# Fitting a helical minibinder to a HEAT repeat protein

A lone tryptophan marks the binding site on this target, a HEAT repeat domain-containing protein from Gammaproteobacteria. The binder is a helical miniprotein of 83 residues. All structures and binding changes described here come from computation, and none has been checked by measurement.

Target sequence: MSGLIYRDVHKNEFSDSEVWEAIKNDDREVLILIPMKLGFCHDNWKFTQEVSVRLSEHPDETIRGNSVRGFAYTAMNHGTLEKNIVKPVLLRALKDPSDWVKSCAQDAVDDVNHYMGWRIGTARKNKEREKRFYERRK

Starting binder: SAYERRSLLLRGRRTLKMALFFFSEAPDDEIGREIAEDSPAYVAEFGAIAEALTGVDDEEDRAIVEEILETVERLNEIIPRYL

The two are predicted to dock like this:
């Protein structure tokens, strides 16, 4: 039943080759969850990072936004990411035209900074937070 | 500790926003109901944690607390629609 995939990102039923096949076939139902399933479950943090980077350029905003959650879960579970690879992706996502992608990126930056001890995007995030605060009060 | 407080707040925000995502992507009412049946315990738990921390003096922690409480409110509106 397709709903079981949506319910359980704490299990990964896909092998590495099945992940690449899903990317090749542009299988949205897999791709929206796989960054989180890999980030939570997968032993090979570098594979998870690579998949998240690849999906971060996807035309579908849900896939693109969820891709950066792979970095967050990897930082939490492994404490290891390659800053020179991850930082540009997160900075680009913070400026994405999609509100979903920007929201995912803001959350992922908070997680990544916390677990890795990094300071990605903090000045820009503070400006965006203030802007949204004042807009809501109008 | 301040580190542990931030870890807890980040986990709460991540967990509750994931529930919102699952509702937005549920393909039918059966899956929506499964999400709604699974979520009340952790919605209540993180809601209570956030309420206990509304007075925290760290500005970034307060922002996360407010996001959690807003998300709890949204989830409490959605969940009953399925039950």
């Amino acid at each position: 039943m397709s709903g079981l995939i949506y319910r359980d990102v704490h299990k990964n039923e896909f092998s590495d080759s099945e992940v690449w096949e899903a990317i090749k076939n542009d299988d949205r139902e897999v791709l929206i969850l796989i960054p989180m399933k890999l980030g939570f479950c997968h032993d090979n943090w570098k594979f998870t990072q690579e998949v998240s980077v690849r999906l971060s350029e996807h035309p579908d905003e849900t896939i693109r936004g969820n891709s950066v959650r792979g970095f967050a879960y990897t930082a939490m579970n492994h404490g290891t990411l390659e800053k020179n690879i991850v930082k540009p992706v997160l900075l680009r996502a913070l400026k994405d035209p999609s509100d979903w992608v920007k929201s995912c990126a803001q959350d992922a930056v908070d997680d990544v900074n916390h677990y890795m001890g990094w300071r990605i995007g903090t000045a820009r995030k503070n400006k965006e937070r203030e802007k949204r605060f004042y807009e809501r009060r109008k | 500790s301040a580190y542990e407080r931030r870890s807890l707040l980040l986990r709460g925000r991540r967990t509750l926003k994931m529930a919102l995502f699952f509702f937005s992507e549920a393909p039918d009412d059966e899956i929506g109901r499964e999400i709604a049946e699974d979520s009340p315990a952790y919605v209540a738990e993180f809601g209570a944690i956030a309420e206990a921390l509304t007075g925290v003096d760290d500005e970034e922690d307060r922002a996360i607390v407010e996001e959690i409480l807003e998300t709890v409110e949204r989830l409490n509106e959605i969940i009953p629609r399925y039950l």

At the start, binder helix 1 supplies nearly the whole interface. Its Y3, R6, S7 and L10 gather around target H114, while its R13, R14 and K17 pair with an acidic patch formed by target D107, D110 and D111. Farther along, binder F21 rests against the tryptophan, target W100. Each candidate is made from, and compared with, the best design so far, called the incumbent.

## Around target H10 and Y73

Does E30V give the binder better affinity than the starting design has? Yes, predicted affinity improves, and this candidate becomes the incumbent.

In helix 2, E30 has no lasting partner, whereas V30 lies against target H10. The binder shifts: its I31 also reaches H10, its F21 meets target M36 and its S7 settles against target H114, although its E25 loses a salt bridge to target R28. A small nonpolar side chain plausibly suits the histidine ring better than glutamate does.

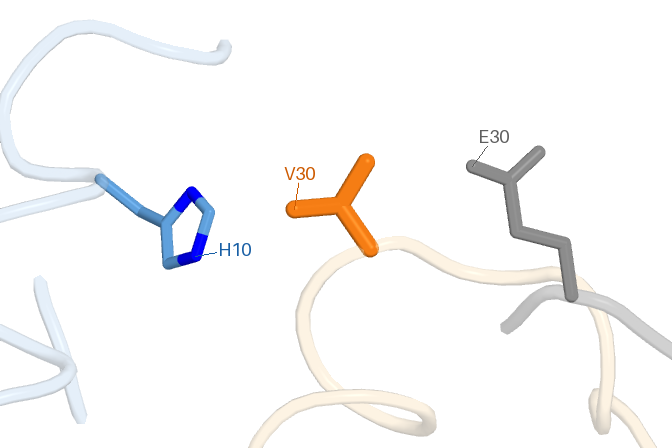
E30V beside target H10, with the old binder laid onto the new pose, the old side chain in gray, the new in orange and the target residue in blue. Throughout, dashed lines are the polar contacts of just the one model drawn; only those that persist from model to model count as bonds in the text.

Might Y3N/I31Y make the binder weaker? Not weaker, just about equivalent in the prediction, so neither substitution is kept.

In helix 1, N3 only grazes target H114, which Y3 rests against. In helix 2, position 31 keeps target K37 but trades H10 for V9. As the pose moves, binder T15 and Y42 gain contact with target Y6, and Y42 bonds to the backbone of target R7, while binder S7 loses its hydrogen bond to H114. The gains and losses may cancel.

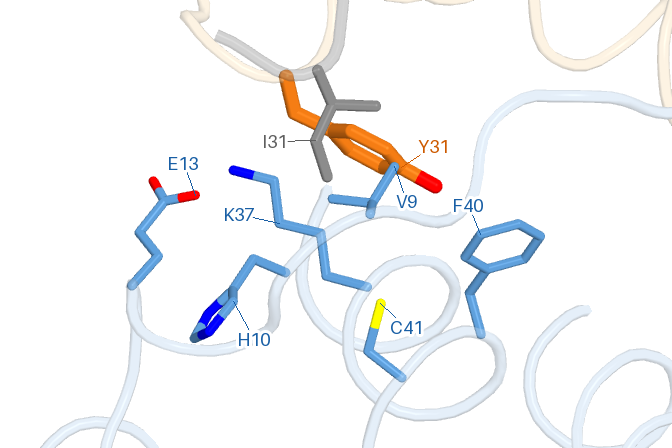
I31Y among target V9, H10, K37 and F40.

Is M18E expected to enhance or reduce affinity? It is expected to enhance it, and E18 is carried forward.

In the incumbent, this helix 1 methionine lies against target F40 and Y73. Glutamate preserves that packing and adds a hydrogen bond to Y73. Binder F22 and I31 also reach F40, while binder R14 packs less against target D111. The likely lesson is that a side chain of similar reach does better here when its tip can engage the tyrosine hydroxyl.

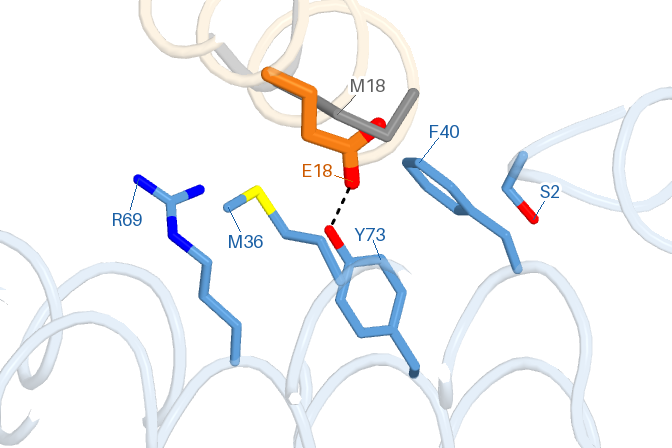
M18E with target M36, F40, R69 and Y73.

## Along helix 1 and across to helix 2

What is the binding verdict on R13Y/F22M? Unfavorable: predicted binding is far weaker, and the incumbent stays.

Binder R13 forms salt bridges with target D107 and D110, and binder F22 sits against the nonpolar target residues L33, M36 and F40. The candidate gives up a positive charge and an aromatic ring at these respective sites. It cannot be placed reliably on the target, so its contacts are unknown and neither substitution can be singled out.

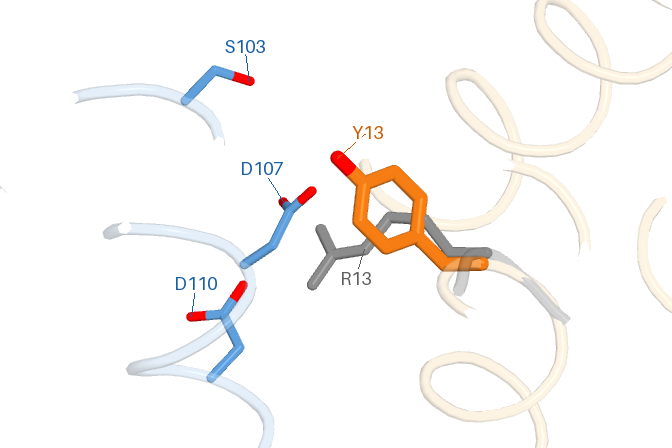
R13Y near target S103, D107 and D110, with the candidate laid onto the earlier design's pose.

Does Y3W/R11T improve on the incumbent's affinity? Yes, computed affinity is better, and both substitutions pass into the new incumbent.

Where Y3 contacts only target H114, W3 spans H114 and Y115 and makes a backbone hydrogen bond to H114. Binder R11 lies against target M1, whereas T11 merely brushes target M76 and Y115. In the adjusted pose, binder E25 regains target R28, binder L10 meets target D111 and binder F22 meets target V9, while binder E18 and F22 leave target F40. The broad indole ring is an appealing explanation, but the gain belongs to the pair.

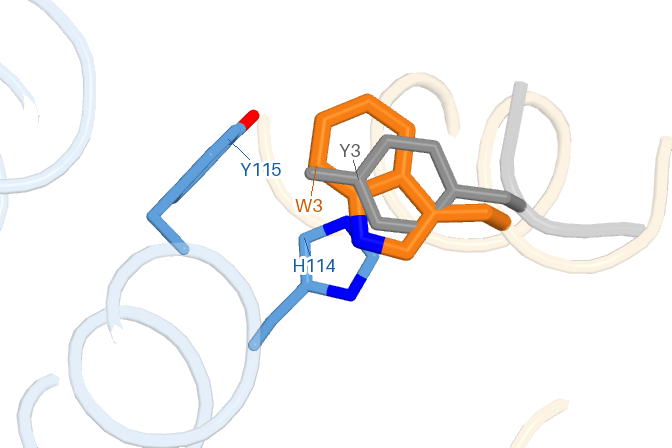
Y3W beside target H114 and Y115.

Would D38W weaken binding? No, modelled binding is about the same, and D38 stays.

This helix 2 aspartate touches target Y6 and engages target R7 through both a salt bridge and a backbone hydrogen bond. Tryptophan gives these up and only skims target D8. However, the binder moves so that its Y42 lies against target H10 and hydrogen bonds to it, which may compensate.

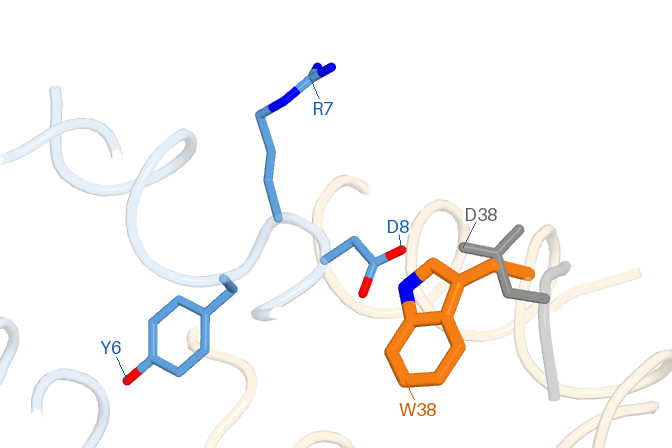
D38W with target Y6, R7 and D8.

Should R13H be expected to raise or lower affinity? It is expected to lower it, so R13 remains.

Histidine is shorter than arginine and mostly neutral. It hardly reaches target D107, and the salt bridges to D107 and D110 disappear. The shifted binder gains a hydrogen bond from its K17 to target S103 and a salt bridge from its E70 to target R136, but loses some packing at its L10, E18 and F22. The acidic patch appears to need a long, positive side chain here, which would also fit the result for R13Y/F22M.

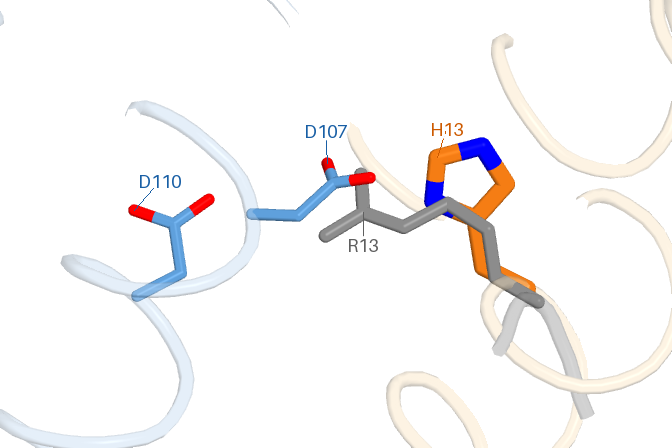
R13H facing target D107 and D110.

What is the verdict on E34Y? Indifferent: no real change in binding is predicted, and the incumbent stands.

In helix 2, E34 sits near another negative charge, target D8. Tyrosine removes that pairing and lies against target R7 and D8. This looks helpful, so the contacts do not explain the flat result.

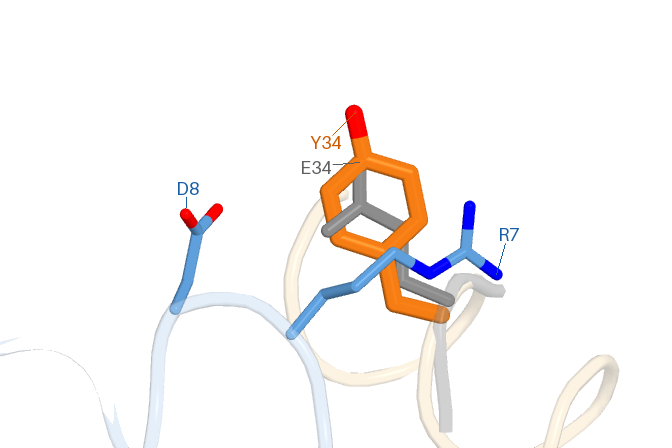
E34Y beside target R7 and D8.

## The middle of the site and the H114 end

Does E18Y bring better affinity than the incumbent has? No, predicted affinity is far poorer, and E18 is retained.

By now, binder E18 hydrogen bonds to target H10 as well as Y73. Tyrosine bonds to neither and leans on target V9 and M36 instead. The pose changes, separating binder F22 from M36 and binder L10 from target D111. The bulky ring probably cannot put its hydroxyl where the glutamate's tip sits, and unsettles the helix.

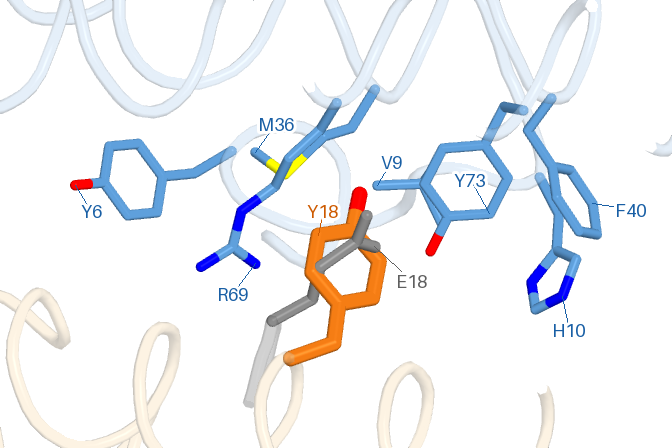
E18Y among target V9, H10, M36 and Y73.

Could R6L/E59D make this a weaker binder? Yes, a far weaker one by prediction, and the candidate is set aside.

In the incumbent, R6 of helix 1 rests on target H114, and E59 of helix 3 has only a glancing contact with target R129. Both replacements are shorter, and leucine also removes a charge. No dependable bound arrangement emerges, which leaves the cause, and each substitution's share in it, unresolved.

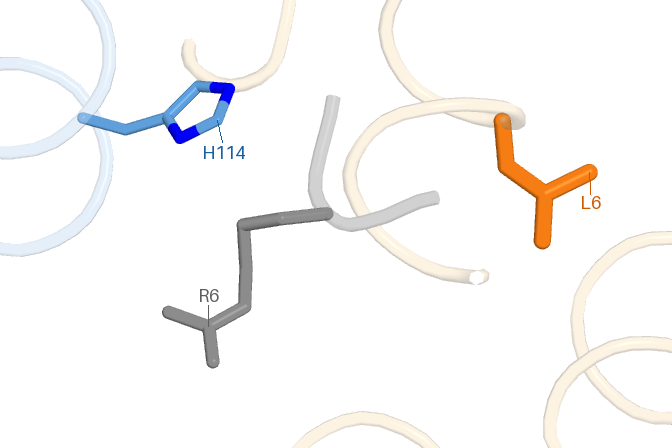
R6L near target H114, with the candidate laid onto the earlier design's pose.

Is E18Q expected to be affinity-enhancing or affinity-reducing? It is expected to be neither, so the incumbent keeps E18.

Glutamine retains the hydrogen bond to target Y73, loses the one to target H10, and packs against target M36 in place of Y73. Since glutamate and glutamine perform alike, while methionine and tyrosine fare worse, the bond to Y73 seems to matter more than the negative charge.

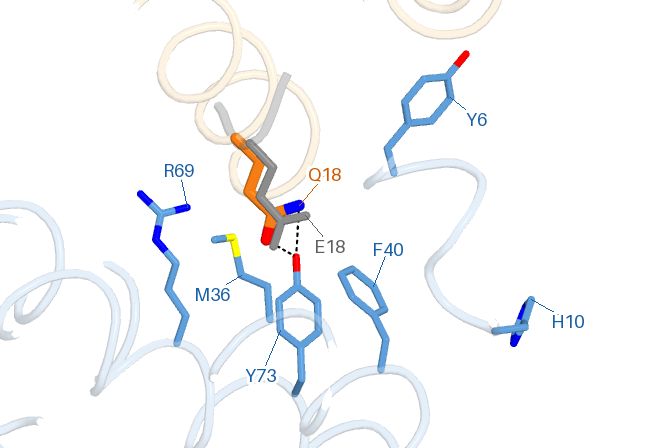
E18Q with target H10, M36 and Y73.

## The target's N-terminal loop

What is the binding verdict on Y42T? Indifferent: computed binding hardly changes, and the substitution is not adopted.

Y42, in helix 2, lies against target Y6 and hydrogen bonds to the backbone of target I5. The smaller threonine makes no persistent contact. Binder F22 picks up Y6 while leaving target L33, and binder F21 leaves target N66. The tyrosine's hold on this loop appears dispensable.

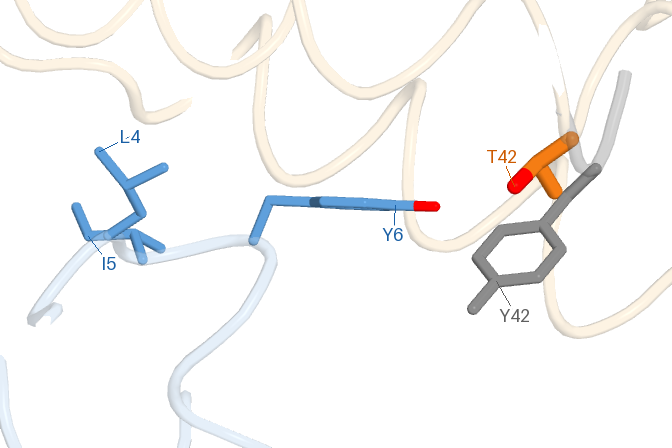
Y42T beside target L4, I5 and Y6.

Does E37A/Y42V give better affinity than the incumbent's? No, predicted affinity is about equal, and the incumbent carries on.

Alanine removes the salt bridge from binder E37 to target R7, and valine removes the contacts with target I5 and Y6. The pose shifts, and neither new side chain finds a regular partner. Together with D38W and Y42T, this suggests that these helix 2 contacts add little net strength in the model.

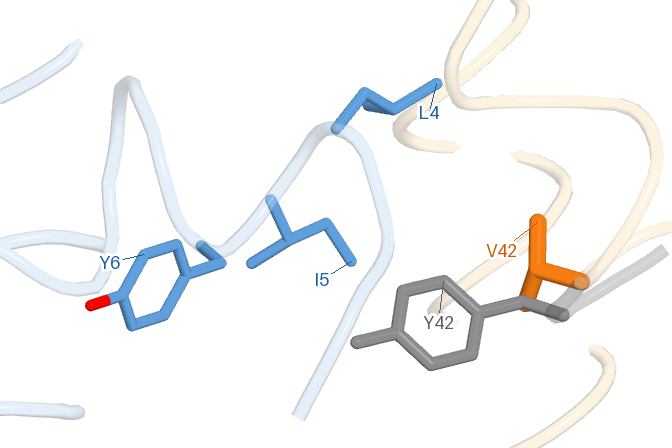
Y42V beside target L4, I5 and Y6.

## Around target D107 and W100

Might K17R weaken the binder? Yes, it is predicted to bind more weakly, so K17 stays.

Arginine keeps lysine's salt bridge to target D107 and adds packing against it. The pose shifts, and binder R14 gains a hydrogen bond to target Y73. These contacts do not account for the loss, though the result suggests that positive charge alone is not enough.

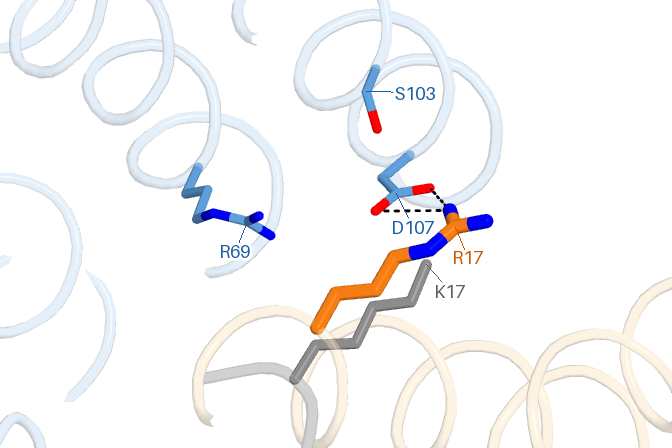
K17R with target R69, S103 and D107.

Is K17E expected to enhance affinity or reduce it? It is expected to reduce it, and the incumbent is unchanged.

Glutamate loses the salt bridge and scarcely meets target D107. As the binder moves, its F21 parts from target N66. A negative side chain is probably unwelcome beside the acidic patch. With arginine also falling short, lysine seems to supply a suitable shape as well as a suitable charge.

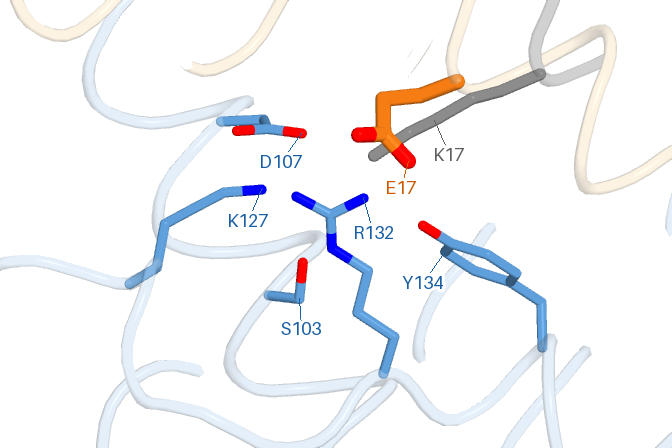
K17E near target S103, D107 and K127.

What is the verdict on F21L? Indifferent: modelled binding shows no real change, and F21 is kept.

Phenylalanine touches target I32, T62, N66 and W100, whereas leucine keeps only W100. In the shifted pose, binder K17 gains a hydrogen bond to target S103 and packing against target D107. Either nonpolar contact with the tryptophan is sufficient, or the lysine makes up the difference.

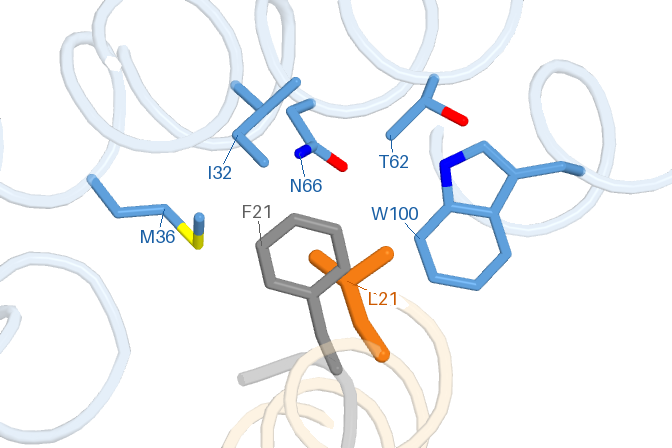
F21L among target I32, T62, N66 and W100.

## The interface as a whole

The best design carries Y3W/R11T/M18E/E30V. It is predicted to bind far better than the starting design, and its interface is modelled with confidence.

Final binder: SAWERRSLLLTGRRTLKEALFFFSEAPDDVIGREIAEDSPAYVAEFGAIAEALTGVDDEEDRAIVEEILETVERLNEIIPRYL

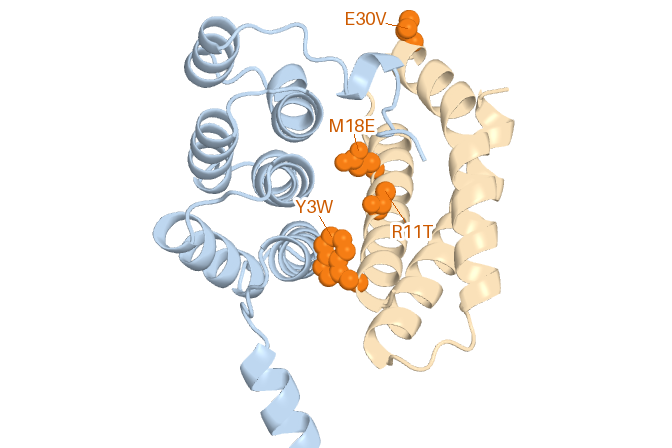
The final complex, with the target in pale blue, the binder in pale orange and the side chains of Y3W/R11T/M18E/E30V as orange spheres.

The predictions favor a binder that relies on helix 1. Facing target D107, D110 and D111, they prefer arginine at binder position 13 and lysine at 17, with the untested R14 also forming a salt bridge. Position 18 does best with glutamate or glutamine, either of which can hydrogen bond to target Y73.

At one end of that helix, W3, R6, S7 and L10 surround target H114, with W3 supported only in combination with T11. At the other, binder F21 and F22 cover largely nonpolar surface, and leucine is tolerated at 21. In helix 2, valine is favored over glutamate at 30, although V30 is not among the final design's steady contacts. Positions 34, 37, 38 and 42 accept the replacements tried without clear gain or loss.

The predictions argue against histidine at binder position 13, arginine or glutamate at 17, and especially tyrosine at 18. They also strongly disfavor R13Y/F22M and R6L/E59D as pairs.